A binder for this site on PTS Man IIA from Lactobacillus has a mixed surface to deal with. Helices present a patch of hydrophobic side chains, bordered by amides, charged groups and loops. Burying the greasy part is generally favorable, but covering a polar group costs it its water, so the binder needs both the right shape and well-placed hydrogen-bonding partners.

The target sequence: MVQVLICTHEEMAVGVKKTAEFIMGPQKNLHAIAAYTDEHLDYQKMIAEFLAKHSSEPVVVLTDILGGSVNTTLGKMLDQYQNLHIISGVNLPMIVQLLLSNEKTLDETIQKTIAEAKNGIQYVNQTLTKQTSSLSDDF

The starting binder, a 116-residue nanobody: EVQLVESGGGQVETGGSLRLSCQASGSTSDIILVAWFRQRPGKEREFVATINYLLDLITYGSSVKGRFTISRDNAKSTVYLQMNSLKPEDTAVYYCYAKTKRSESWGQGTQVTVSS

Folding the sequences together gives this model.
Amino acid sequence: MVQVLICTHEEMAVGVKKTAEFIMGPQKNLHAIAAYTDEHLDYQKMIAEFLAKHSSEPVVVLTDILGGSVNTTLGKMLDQYQNLHIISGVNLPMIVQLLLSNEKTLDETIQKTIAEAKNGIQYVNQTLTKQTSSLSDDF
Amino acid sequence: EVQLVESGGGQVETGGSLRLSCQASGSTSDIILVAWFRQRPGKEREFVATINYLLDLITYGSSVKGRFTISRDNAKSTVYLQMNSLKPEDTAVYYCYAKTKRSESWGQGTQVTVSS
Repeated sequence: MVQVLICTHEEMAVGVKKTAEFIMGPQKNLHAIAAYTDEHLDYQKMIAEFLAKHSSEPVVVLTDILGGSVNTTLGKMLDQYQNLHIISGVNLPMIVQLLLSNEKTLDETIQKTIAEAKNGIQYVNQTLTKQTSSLSDDF
Repeated sequence: EVQLVESGGGQVETGGSLRLSCQASGSTSDIILVAWFRQRPGKEREFVATINYLLDLITYGSSVKGRFTISRDNAKSTVYLQMNSLKPEDTAVYYCYAKTKRSESWGQGTQVTVSS
């Protein structure tokens, strides 16, 4: 089973996980680490322990800012952990697609996940002007 | 908590069409994904098509893309699989699957047989 870990500066990871589970229901393979908080003072050690605990499973870590300290710290761990995969710029469509994917390989899963994360970011004023079809009613 | 009942299976000639229905009952407002799977004789269950309700996203397995169409009618709590240009290798038991916020459910399956 693919394990999904949201790791962000501050409480964003906790809030995003809570929102995802409000929308999707509880997800046993969805986790959050809020870096630079009192609960997660040594987030790098926590991530390393998580990767070791799930060493036989792919772990996809979702970070906030590409090139931020959380993201670059995780990038330095790639040589040590063959099960580590990193996607930056976490949003709710990314999480939904990653957890509900039916792709045959992890690489296809990651590529589709990135595509749907990007597709979920739109200038809605412009989108509504160009389309007459209803947007999804599932908010 | 969701119950699924498939219908619309049967026997059809190569090149023919069938429309499968999957009617859901119970906590249907909690559904986040509906999918069709099939099990061909002597093979494992394989993915056919899905509707991700949260992203309004439809995905097809490579062997059926362009020939099959999945759709839904929310007023009837029903998902359809329109199967066109059927081939003998499409002969299988077709299963409806639903994931909700709290559970997963499978239908009992419907047989599709495509004759030469």

All the structures and binding effects here came from a prediction model, and none was measured at the bench. Numbering is sequential along each chain, not by an antibody scheme. Each variant was made from, and compared with, the best design up to that point, which I call the working design.

The first mutation was K101L in CDR3, where the lysine lay against target M24 and G25. Predicted affinity decreased sharply, and the model could not place the binder reliably. Leucine might seem a natural neighbor for methionine, but this spot is where a helix gives way to a loop. It may suit a flexible chain whose charged tip can stay in water.

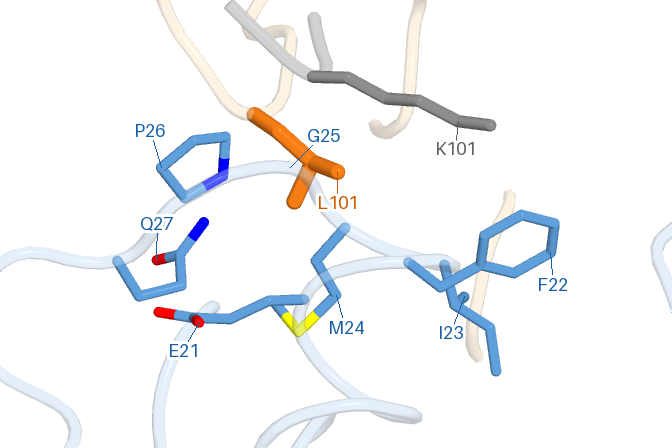
K101L overlaid on the earlier pose near target E21 through Q27, with the old side chain gray, the new one orange and target residues blue. Dashes in these pictures mark polar contacts in a single prediction; some don't hold up in repeat predictions, and the text doesn't count them.

L57N changed a CDR2 leucine that rested on target E116. This variant was more likely to bind, by the model, and became the working design. The asparagine stayed against E116 and hydrogen-bonded to both it and target Q97. Elsewhere, binder F37 came into contact with target N102, and binder T50 hydrogen-bonded to that residue. The likely gain was replacing a hydrocarbon beside a carboxylate with an amide that could pair with it.

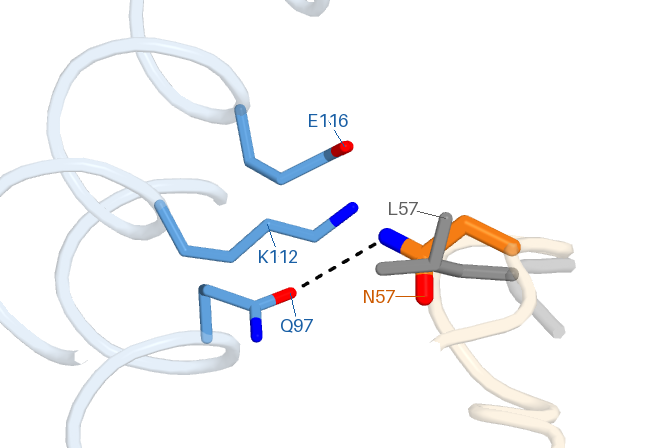
L57N with target Q97, K112 and E116.

Next came L54F with K101R. The CDR2 leucine sat on target I23 and V96, and the lysine touched target M24. Computed binding went down a long way. The phenylalanine kept the leucine's partners, the arginine shifted to I23, and binder F37 and T50 lost their contacts with target N102. Either larger side chain could have nudged the binder out of position, and this pair could not show which.

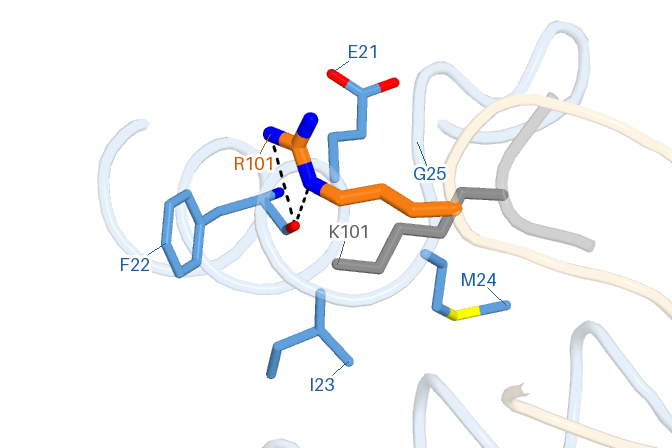
K101R beside target E21 through G25.

T50Q lengthened a CDR2 residue that hydrogen-bonded to target N102. Predicted affinity increased, so the mutation was carried forward. Glutamine kept the bond to N102 and added one to the backbone of target L100, although binder L33 lost contact with L100 and binder F37 with N102. The extra reach probably let the amide satisfy a main-chain group that threonine could not get to.

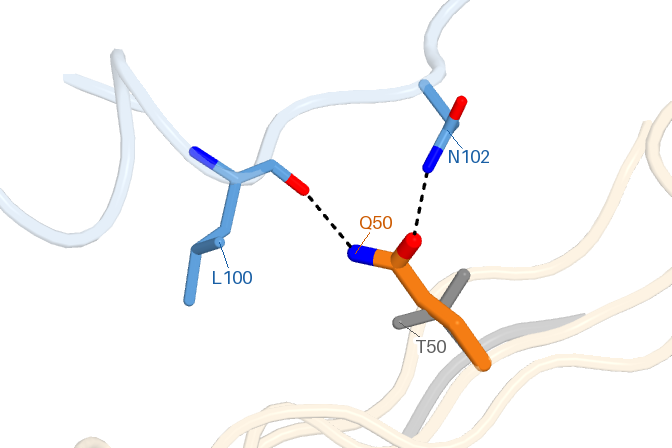
T50Q with target L100 and N102.

I32Y and L55P were tried together. I32, in CDR1, leaned on target M24 and L100, while L55, in CDR2, covered target P93, V96 and Q97. The result was expected to be a far weaker binder, and no dependable complex emerged. Tyrosine may have been too bulky, or proline may have bent the loop while removing much of the leucine's surface.

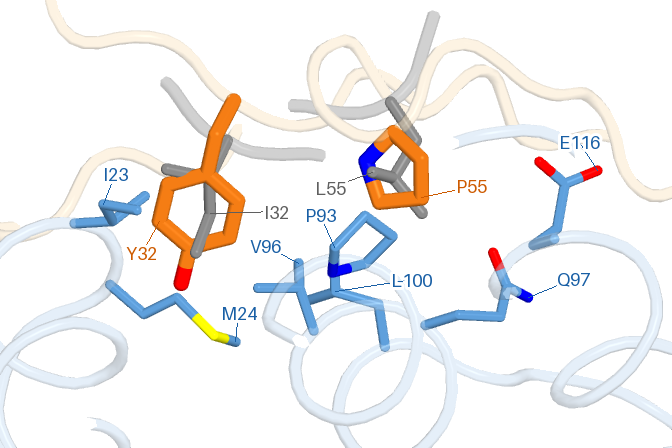
I32Y and L55P among target I23, M24, P93, V96, Q97, L100 and E116.

Another pair combined L55Y, at the leucine over target P93, V96 and Q97, with N57I, at the asparagine bonded to target Q97 and E116. It was predicted to weaken binding greatly. The tyrosine touched target L92, P93 and V96 but not Q97, and the isoleucine lay against E116 with no hydrogen bonds. Binder I32 came off target L100, while binder K101 gained a bond to the backbone of target F22. Losing the amide was a plausible cause, though the ring may have contributed too.

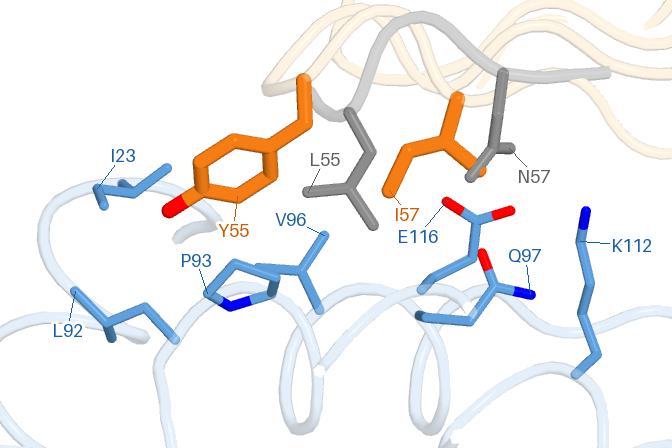
L55Y and N57I with target I23, L92, P93, V96, Q97, K112 and E116.

L54F was then made alone, again replacing the leucine on target I23 and V96. By the model, the variant was much less likely to bind. The ring touched the same residues, but binder I32 lost target L100, binder L33 picked it up, and binder K101 bonded to the backbone of target F22. That rearrangement suggests the ring fitted only by shifting its neighbors. Keeping the same partners did not guarantee an equally good fit.

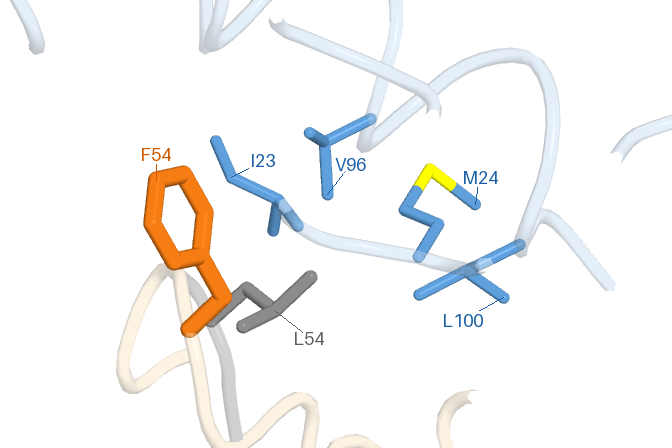
L54F with target I23, M24, V96 and L100.

K99N shortened a CDR3 lysine that lay along target L100. Computed binding went down. The asparagine only grazed L100, and binder L33 gained contact there. Lysine has a stretch of hydrocarbon before its charge, which probably served as a hydrophobic surface that asparagine could not match.

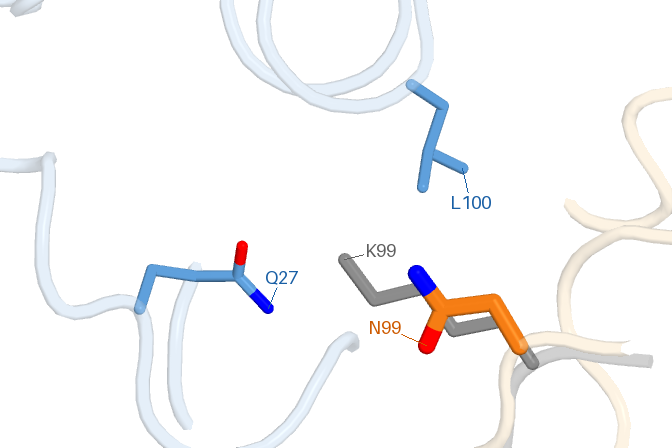
K99N with target Q27 and L100.

The next variant carried L33P in CDR1 and N52T in CDR2. L33 only brushed target L100 and N102, and N52 had similarly faint contact with target V96, Q97 and L100. Predicted affinity fell steeply, and the binder had no settled position. Such light contacts do not explain the loss. One or both residues may support the shape of the binding loops.

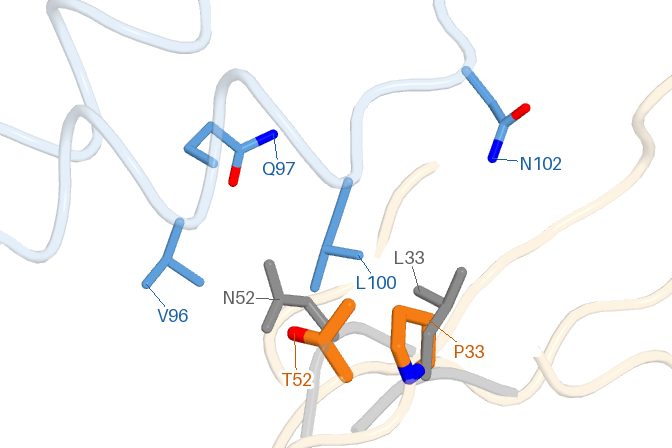
L33P and N52T overlaid on the earlier pose, with target V96, Q97, L100 and N102.

L54E put a carboxylate in place of the leucine on target I23 and V96. This was expected to make a much weaker binder, and the model found no convincing way to dock it. Glutamate would have had to shed water against hydrocarbon that offered nothing in return. Taken with the phenylalanine result, this suggested that the position was selective for both shape and hydrophobicity.

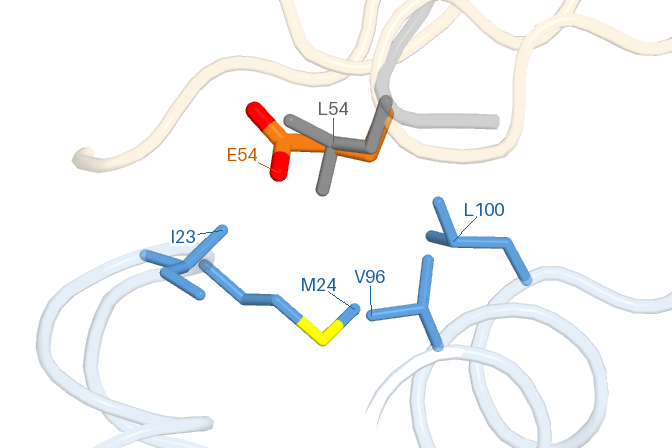
L54E overlaid on the earlier pose, with target I23, M24, V96 and L100.

I32L was paired with R102W. The isoleucine contacted target M24 and L100, whereas binder R102, in CDR3, had no consistent partner. The pair was predicted to strengthen binding, and both mutations entered the working design. Leucine kept M24 and L100, and the tryptophan settled against target P26. Binder L33 regained L100 and binder F37 regained target N102. Aromatic rings often stack well on proline, and leucine's different branching may have eased the fit, but neither mutation was tested separately.

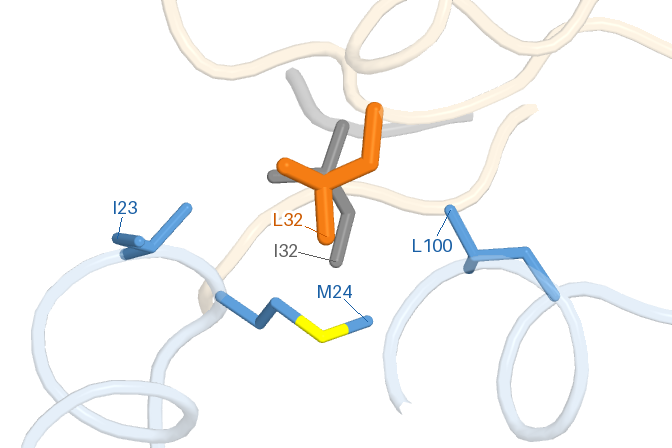
I32L with target I23, M24 and L100.

Y53F removed the hydroxyl from a CDR2 tyrosine with no persistent target contact. Computed binding stayed about the same, and the working design kept its tyrosine. The phenylalanine found no steady partner either, so the hydroxyl apparently mattered little.

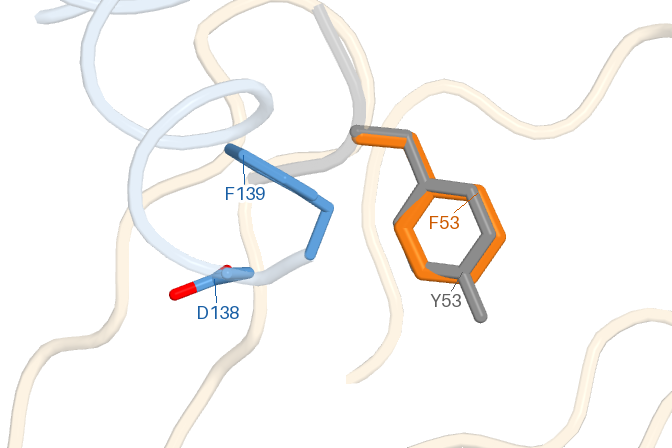
Y53F with target D138 and F139.

Q50T and N57K then replaced the glutamine bonded to target N102 and the L100 backbone, and the asparagine bonded to target Q97 and E116. This variant was far less likely to bind, by the model. Threonine hardly reached N102, and lysine touched E116 without hydrogen-bonding to it. Binder I58 lost a backbone bond to target K112, binder T59 left target E103, and binder F37 left N102. New contacts from binder L55 to E116 and binder K101 to target G25 did not compensate. The blame could not be divided, but an opposite charge near E116 was apparently not enough to offset losing both amides.

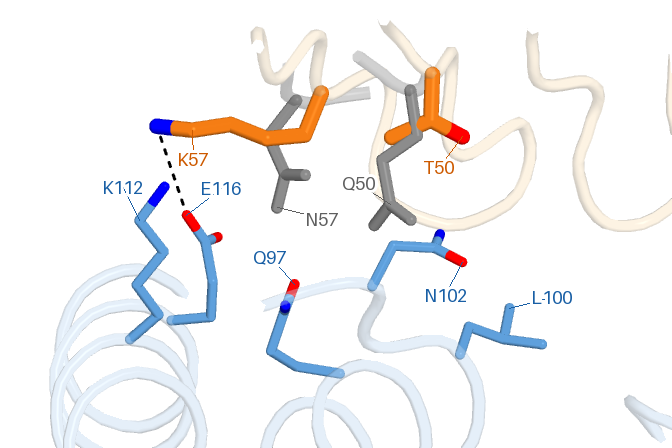
Q50T and N57K with target Q97, L100, N102, K112 and E116.

I31V trimmed a CDR1 isoleucine that had no regular contact with the target. Predicted affinity was essentially unchanged, and the mutation was not kept. Valine also stayed out of steady contact, which probably explains why one carbon made so little difference.

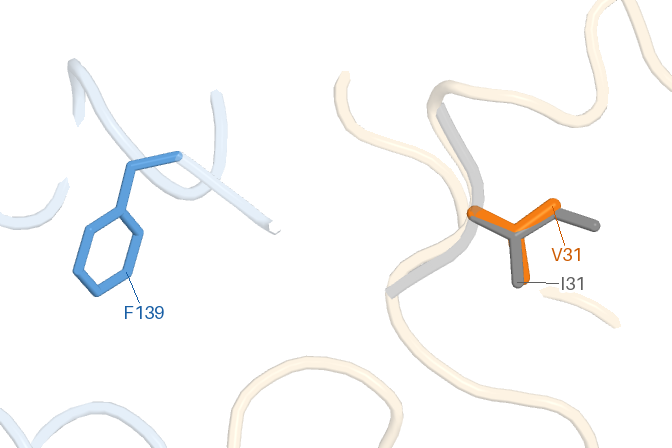
I31V with target F139.

L54F returned alongside K101V, changing the leucine on target I23 and V96 and the lysine on target M24. Computed binding dropped heavily. Both new residues kept those partners, but binder L32 lost target L100. This echoed what L54F had done alone to position 32, so the ring could account for the result, leaving the valine's effect unknown.

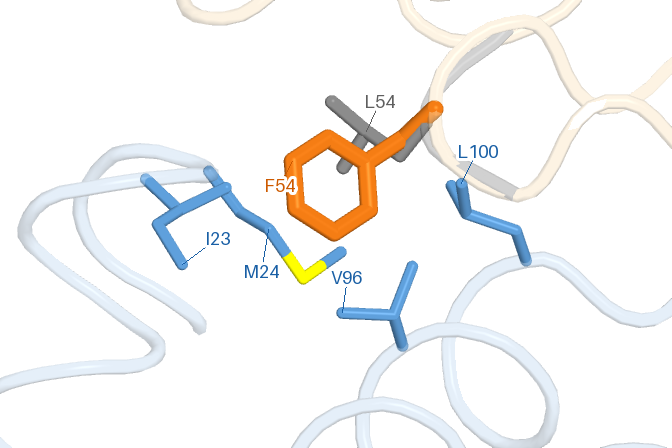
L54F in this paired variant, with target I23, M24, V96 and L100.

K99T replaced a lysine that by now hydrogen-bonded to target Q27 as well as lying along target L100. The model predicted a large decrease in affinity and gave no trustworthy binding orientation. Threonine was presumably too short for either job, consistent with the earlier asparagine result.

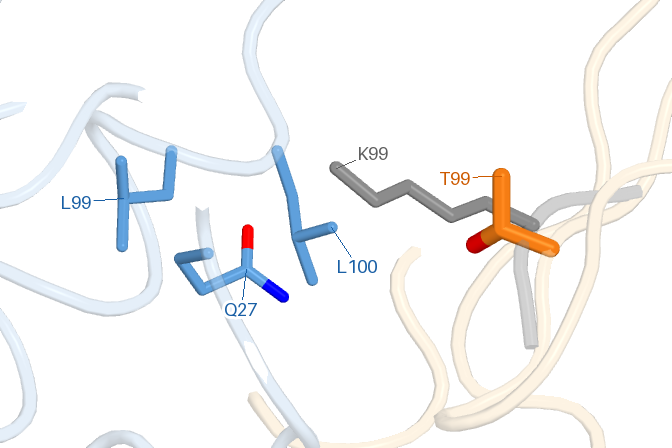
K99T overlaid on the earlier pose, with target Q27, L99 and L100.

L32W and L55Y put aromatic rings in place of the leucine on target M24 and L100 and the leucine on target P93, V96 and Q97. The variant was expected to be a far weaker binder, and its placement was uncertain. Crowding over the hydrophobic patch seems likely, though either ring could have been responsible.

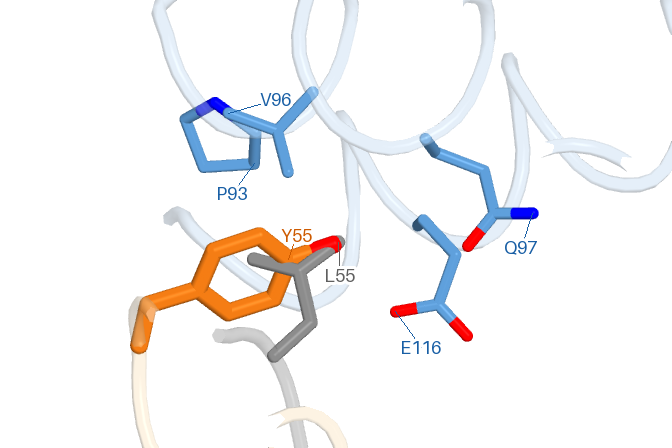
L55Y with target P93, V96, Q97 and E116.

K101P changed the CDR3 lysine resting on target M24. It was predicted to weaken binding severely. Proline still touched M24, so the contacts do not account for the drop. Its rigid ring and missing backbone NH may have distorted CDR3, and, like leucine, it lacked lysine's flexible, charged end.

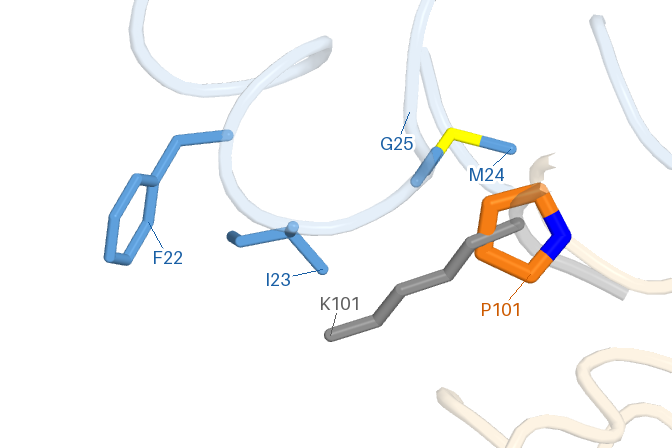
K101P with target F22 through G25.

The best design overall carried I32L, T50Q, L57N and R102W. It was predicted to bind far more strongly than the starting nanobody, and the model was confident in its interface.

Its sequence: EVQLVESGGGQVETGGSLRLSCQASGSTSDILLVAWFRQRPGKEREFVAQINYLLDNITYGSSVKGRFTISRDNAKSTVYLQMNSLKPEDTAVYYCYAKTKWSESWGQGTQVTVSS

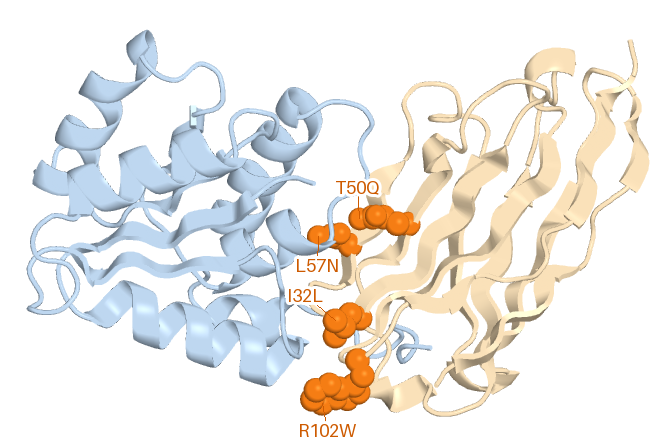
The final complex, with the target pale blue, the binder pale orange and the side chains that differ from the start as orange spheres.

For this target, the predictions favor medium-sized aliphatic side chains over the hydrophobic patch: binder L54 on target I23 and V96, L55 on P93, V96 and Q97, and L32 on M24 and L100, with L33 also on L100. Avoid a ring or a negative charge at binder position 54. Aromatics at 32 and 55, and prolines at 33 and 55, also fared badly in the model, though only within pairs.

On the polar border, the predictions favor amides of suitable length, with binder Q50 reaching target N102 and the L100 backbone, and binder N57 bridging target Q97 and E116. Binder F37 and F47 against N102, T59 against E103 and the I58 backbone bond to K112 completed that side.

In CDR3, the model prefers lysine at 99, long enough to cover target L100 and reach Q27, and lysine at 101 beside target M24. Avoid short polar residues at 99, and leucine or proline at 101. Tryptophan at binder 102, against target P26, is worth keeping together with L32, while conservative changes at 31 and 53 offered no predicted gain.